A minibinder for an OmpA/MotB domain-containing protein

The target was an OmpA/MotB domain-containing protein from Rhodanobacteraceae.

Target sequence: MVIELRGVHFQFDRPRPGQTDINGILDKPIADSVAILKQAADTLKRYPNTEIKIDGYTDSIGSQAYNLKLSERRAEFVKNYLVNHGVAESQIIGTKGYGKLDPVASNATAEGRAQNRRIEFKVENPGQMGQ

Starting binder sequence: DEVDESDLEALRAALKEFYEAVFRNPADPRLRREFERALGLYQAARMALEDGDPDPEVLERRVRKLRRLIRRFRRRLAQ

Computed backbone of the complex, before any changes:
């Protein structure tokens, strides 16, 4: 089961390696992205036996080598946010950046590129959540 | 001394302006091509700095080309 975190928006080329300041990482208004992340944290806390992998994706703009690193940092940011908001680290069994791979929409349009710039949760034991 | 993180941060800010112009003008393939060229130079410079032992002449040349593209972009917007 895959859950897309549509509506979590990152600033251009953010985060940098080692960057932790949420105001410099998430695109404004930050509150919109934070609401999505808080809802995800609450869901995972409600279902403590659920385990997830966090996968990051970019649109097609830029090099794949660079976008792999950027999307991995974005997945790590999401993991760190969830853990800092009470999700057990054991529930997050991996993070991975995929860069430009596996687009979900056309990269030819601005709307499609926005959809491809996304985070996905891969639910490994969907039990109650996947009913 | 040489090209460093603060130079790349200034260039990132300029590229963000360029990126947003491409989004506002989705039917302009010339603007998109120019942005992609500039982004390629920026990304190469970032990777070189992250790898920890960049050739300073190659890095400076890439940044010089990138600054030239950004100046051209800004002149185009002023027209």
């Amino acid at each position: 089961m895959v859950i897309e975190l549509r509506g979590v928006h990152f600033q251009f080329d953010r985060p940098r390696p080692g960057q932790t300041d949420i105001n410099g990482i998430l695109d404004k208004p930050i509150a919109d992205s934070v609401a999505i992340l808080k809802q995800a944290a609450d869901t995972l806390k409600r279902y403590p036996n659920t385990e997830i992998k966090i996968d990051g994706y970019t649109d097609s703009i830029g090099s794949q080598a660079y976008n792999l690193k950027l999307s991995e940092r974005r997945a790590e940011f999401v993991k760190n946010y969830l853990v800092n908001h009470g999700v057990a680290e054991s529930q997050i069994i991996g993070t991975k950046g995929y860069g430009k791979l596996d687009p979900v929409a056309s990269n030819a349009t601005a709307e499609g590129r926005a959809q491809n710039r996304r985070i996905e949760f891969k639910v490994e034991n969907p039990g109650q959540m996947g009913q | 001394d040489e090209v460093d993180e603060s130079d790349l941060e200034a260039l990132r800010a300029a590229l963000k302006e360029f990126y947003e112009a491409v989004f506002r003008n989705p039917a302009d393939p010339r603007l998109r091509r120019e942005f992609e060229r500039a982004l390629g130079l920026y990304q190469a410079a970032r990777m070189a700095l992250e790898d920890g032992d960049p050739d300073p002449e190659v890095l400076e040349r890439r940044v010089r080309k990138l600054r030239r593209l950004i100046r051209r972009f800004r002149r185009r917007l002023a027209q």

All structures and changes in binding described here were predicted by computation, not measured.

The first mutant was R12K/Y19R/F35M. All three original side chains, R12 and Y19 on binder helix 1 and F35 on helix 2, lay against target F12. R12 also hydrogen-bonded to that residue's backbone and touched target R14. The edits were predicted to weaken binding greatly, and no reliable complex emerged. Disturbing the surroundings of target F12 was a plausible cause, though no single edit could be blamed.

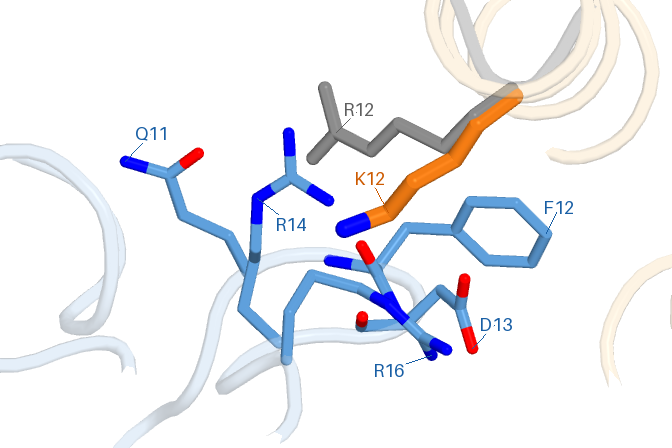
R12K overlaid on the parent's pose, with the old side chain in gray, the new one in orange, and target residues including F12 and R14 in blue. Throughout, dashed lines are the polar contacts of just the one model drawn; the text follows the consensus of the predictions, so the two can differ.

Y19R/Q43F replaced the same tyrosine along with a helix 2 glutamine that touched target G62 and Y66 and hydrogen-bonded to the backbone of target S63. Predicted affinity was far lower than for the parent sequence, the best design so far. Binder F43 met target F12, G62 and Y66, while binder R19 only grazed target F12 and binder F35 lost contact with it. New salt bridges elsewhere did not compensate. Phenylalanine's inability to keep the backbone hydrogen bond may have contributed.

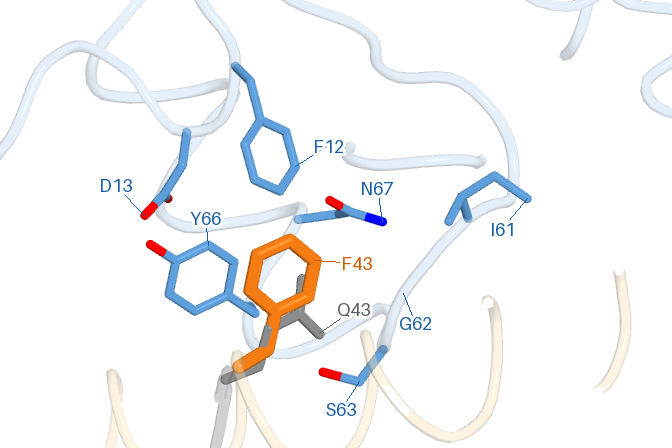
Q43F among target residues including F12, G62, S63 and Y66.

L39M/Y42L/R46W ran along helix 2. L39 had rested on target F12 and I61, Y42 had hydrogen-bonded to target D13, and R46 had lain against target R16 and Y66. So edited, the binder was expected to bind much less strongly. It could not be placed with confidence, which left the cause uncertain, although leucine lacks the hydroxyl that suits tyrosine to an aspartate partner.

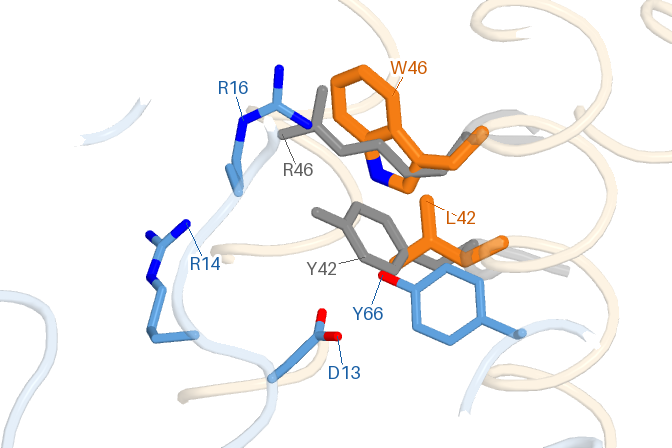
R46W and Y42L with target D13, R14, R16 and Y66.

Q43E/R46K altered the glutamine bonded to the backbone of target S63 and the arginine beside target R16 and Y66. These edits sharply weakened predicted binding and gave no dependable structure of the complex. Glutamate has nearly the shape of glutamine, but it carries a charge and loses the amide's hydrogen-bond donor, which may matter against a backbone.

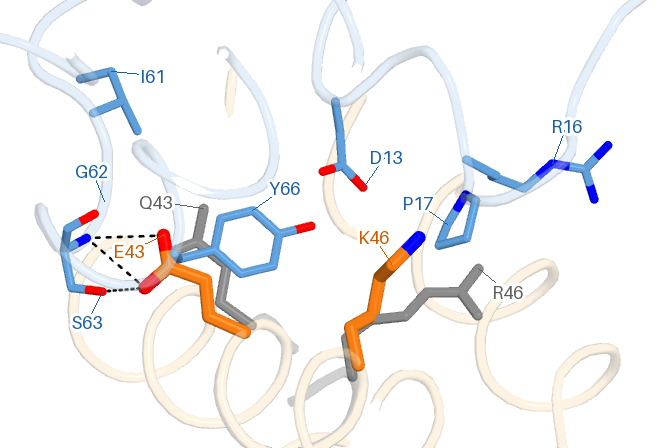
R46K and Q43E near target D13, R16, S63 and Y66.

A10E/E34D/L77M changed one residue in each of the binder's three helices, none in steady contact with the target. The mutant's computed affinity was lower than that of the parent sequence. The new residues also stayed clear of the interface, and binder D51 gained a salt bridge to target K69. The contacts did not explain the loss.

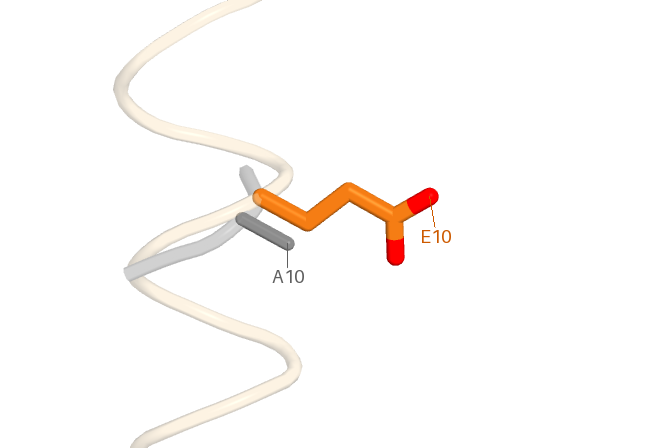
A10E, with no target residue near enough to be drawn.

Y42W/R46K/D51N returned to helix 2, where Y42 bonded to target D13, R46 touched target R16 and Y66, and D51 brushed target K69. With these edits, the binder was predicted to hold the target far less strongly, and its position was unresolved. The bulkier tryptophan may have been unable to reproduce the tyrosine's hydrogen bond, but its effect could not be separated from the others.

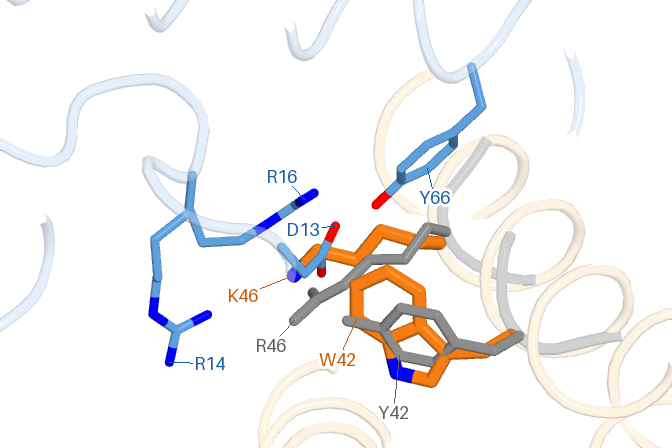
Y42W and R46K overlaid on the parent's pose, with target D13, R14, R16 and Y66.

E9Q/L15W/Y19W lay on helix 1, where E9 formed a salt bridge with target R14, and L15 and Y19 touched target F12. The combination greatly weakened modelled binding, and no trustworthy arrangement was found. Removing the charge that paired with target R14 and crowding target F12 with large rings were both possible reasons.

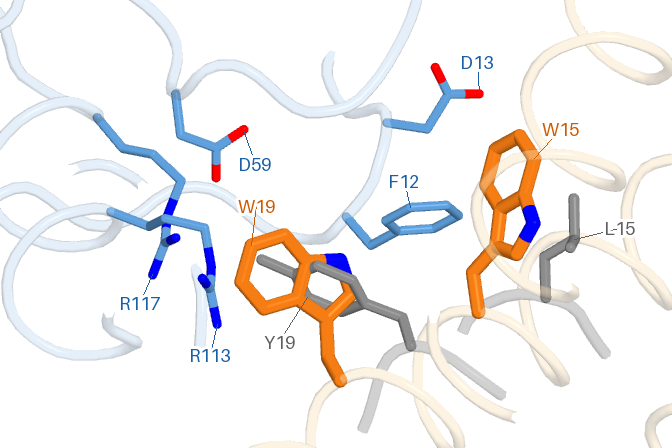
Y19W and L15W overlaid on the parent's pose, near target F12, D13, R113 and R117.

R32F/L39V edited helix 2. Binder R32 had sat close to the like-charged target R113, and L39 had touched target F12 and I61. Predicted affinity was higher, and this mutant became the parent sequence. Binder F32 now lay against target R113, and V39 kept the leucine's partners. Elsewhere, binder Y19 gained a hydrogen bond to target R117, binder R46 gained a salt bridge to target D13, and binder F35 left target F12. An aromatic ring can lie along an arginine without charge repulsion, a likely benefit, although neither edit was tested alone.

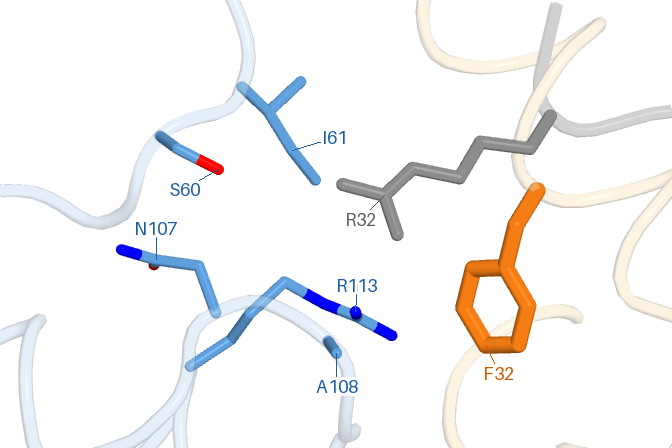
R32F with target residues including I61, N107 and R113.

K16Y/E50T replaced a helix 1 lysine resting on target F12 and a helix 2 glutamate paired with target R16. The edited binder was expected to bind less strongly than the new parent sequence. Binder Y16 touched target Q11 and F12 and hydrogen-bonded to target D27, but T50 scarcely reached target R16. The lost salt bridge may have outweighed the tyrosine's added contacts.

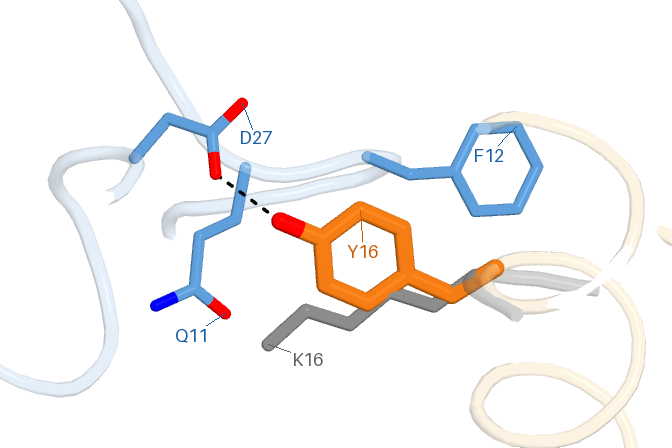
K16Y with target Q11, F12 and D27.

E5L/F32W changed a helix 1 glutamate that grazed target R16 and the phenylalanine lying on target R113. The pair was predicted to weaken binding. Binder L5 made no lasting contact, while W32 touched target I61 as well as R113. The contacts offered no clear explanation, though removing a negative charge near target R16 could have had a cost.

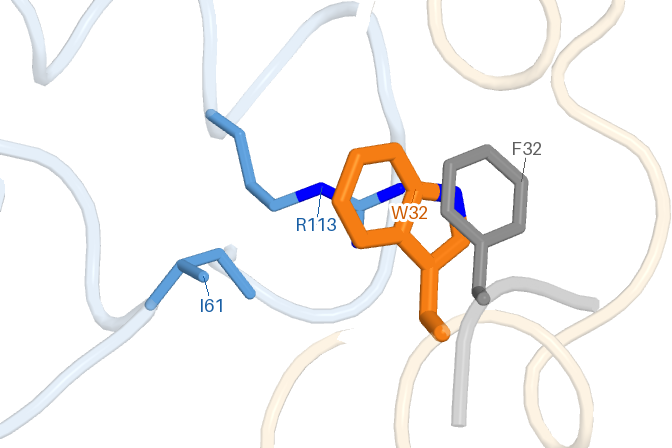
F32W with target I61 and R113.

E9Q/L15I/F32Q altered the binder residues that met target R14, F12 and R113, respectively. Computed affinity fell far below that of the parent sequence, and the binding geometry was left uncertain. Giving up both a salt bridge and an aromatic contact, while reshaping a side chain beside target F12, may have removed too much support.

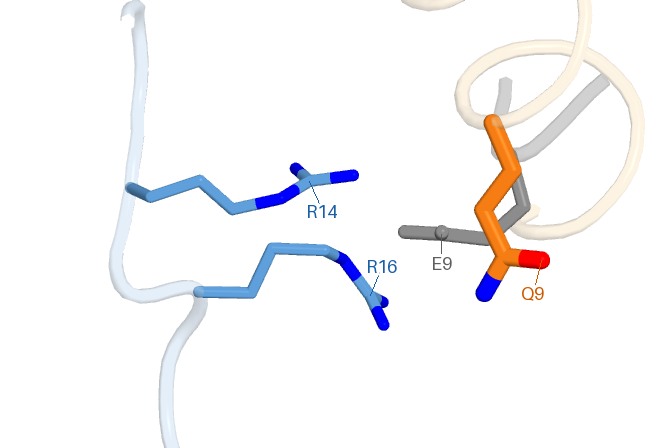
E9Q with target R14 and R16.

L15T/K16S/E36N shortened two helix 1 side chains that touched target F12 and replaced a helix 2 glutamate that by then had no steady partner. Edited this way, the binder was predicted to bind less strongly. T15 and S16 still reached target F12, and N36 touched target I61 and hydrogen-bonded to the backbone of target G62. Binder R12 gained contact with target D13 but lost a hydrogen bond it had made to target Q11 in the parent. The small polar side chains perhaps covered the target's phenyl ring less well.

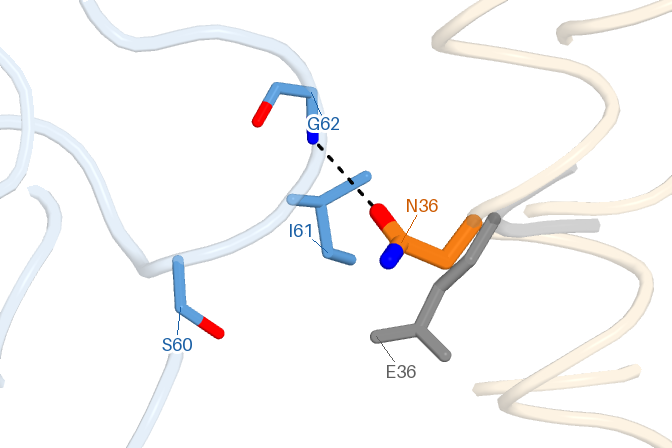
E36N with target S60, I61 and G62.

E2P/Y19K/R46W combined a loop position away from the target with two interface positions. Binder Y19 had touched target F12 and hydrogen-bonded to target R117. Binder R46 had paired with target D13 and touched target Y66, but sat near the positive charges of target R14 and R16. The edits improved predicted binding, and all three entered the parent sequence. P2 made no steady contact, K19 sat near the like-charged target R117, and W46 lay against target R16 and Y66. A broad, neutral ring beside the target's arginines may have repaid the lost polar bonds. However, R46W had also appeared in the much weaker L39M/Y42L/R46W, so it did not ensure a gain.

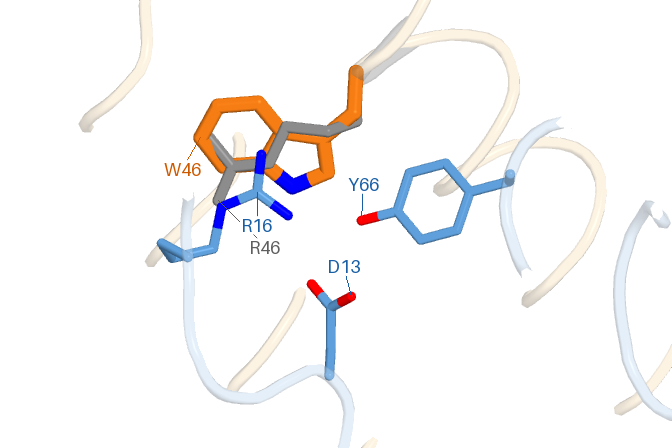
R46W with target D13, R16 and Y66.

K19P/Q43M replaced the lysine near target R117 and the glutamine against target G62 and Y66, which now hydrogen-bonded to target N67 as well as the S63 backbone. Modelled affinity was far lower than for the parent sequence. M43 kept the packing without the hydrogen bonds, and P19 only brushed target R113. Binder R12, L15 and F32 lost contacts with target Q11, F12 and I61, respectively, while binder E20 and E50 picked up target A110 and P17. Both the missing amide and distortion of helix 1 by proline were plausible causes.

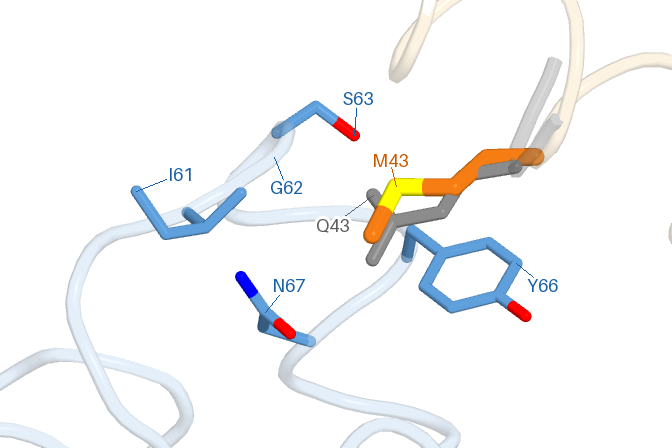
Q43M with target I61, G62, S63, Y66 and N67.

R12V/K19W/Q43N changed the same two positions along with binder R12, which hydrogen-bonded to target Q11 and the backbone of target F12. This binder was expected to bind much less strongly, and no convincing complex was obtained. Valine cannot make the arginine's hydrogen bonds, and asparagine, one carbon shorter than glutamine, may have held its amide out of reach.

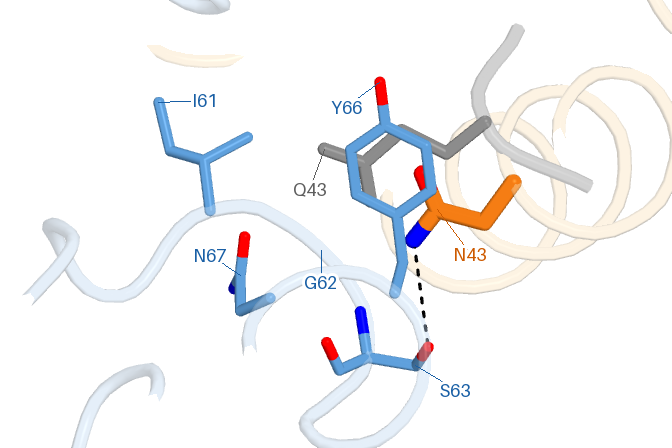
Q43N with target I61, G62, S63, Y66 and N67.

F18W/F23Y/P29A lay outside the main interface. F18 on helix 1 and P29 on helix 2 had no steady target contact, and F23 on helix 1 just brushed target A110. The edits were predicted to improve binding and were kept. Y23 still only grazed target A110, and W18 and A29 gained no partner, so the contacts did not account for the improvement. An effect on the binder's own fold was possible.

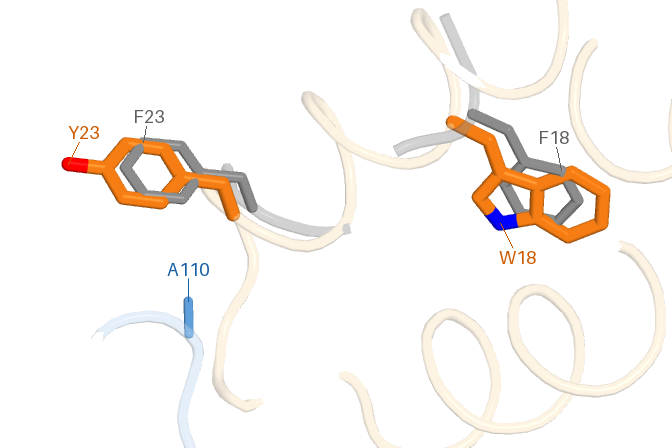
F23Y and F18W with target A110.

That mutant was the best design overall. It carried E2P/F18W/Y19K/F23Y/P29A/R32F/L39V/R46W, had a confidently modelled interface, and was predicted to bind far better than the starting binder.

Final binder sequence: DPVDESDLEALRAALKEWKEAVYRNPADARLFREFERAVGLYQAAWMALEDGDPDPEVLERRVRKLRRLIRRFRRRLAQ

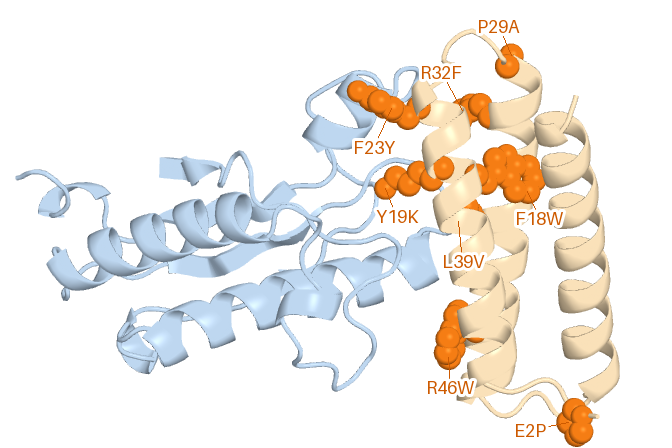
The whole final complex, with the target in pale blue, the binder in pale orange, and side chains that differ from the start as orange spheres.

The predictions favored a binder that covered the target's loop residues F12 and I61 with nonpolar surface, supplied by binder L15, F32, F35 and V39 and probably the aliphatic stems of R12 and K16. They also favored uncharged aromatic side chains where binder arginines had faced target arginines: phenylalanine at 32 against target R113, and tryptophan at 46 against target R16 and Y66, with binder M47 also touching that tyrosine. Each ring arrived with other edits, so its share of the gain remained an inference.

Around this packing, the favored designs kept glutamine at 43 for the target's S63 backbone and N67, tyrosine at 42 for target D13, arginine at 12 for the target's Q11 and F12 backbone, and glutamates at 9 and 50 for target R14 and R16. Every mutant that replaced one of these had lower predicted affinity, although none changed such a residue alone. The predictions thus argued against even conservative replacement of these polar anchors, against reshaping binder L15, and against proline within helix 1. Added contacts did not reliably improve predicted binding, particularly when an existing anchor was given up.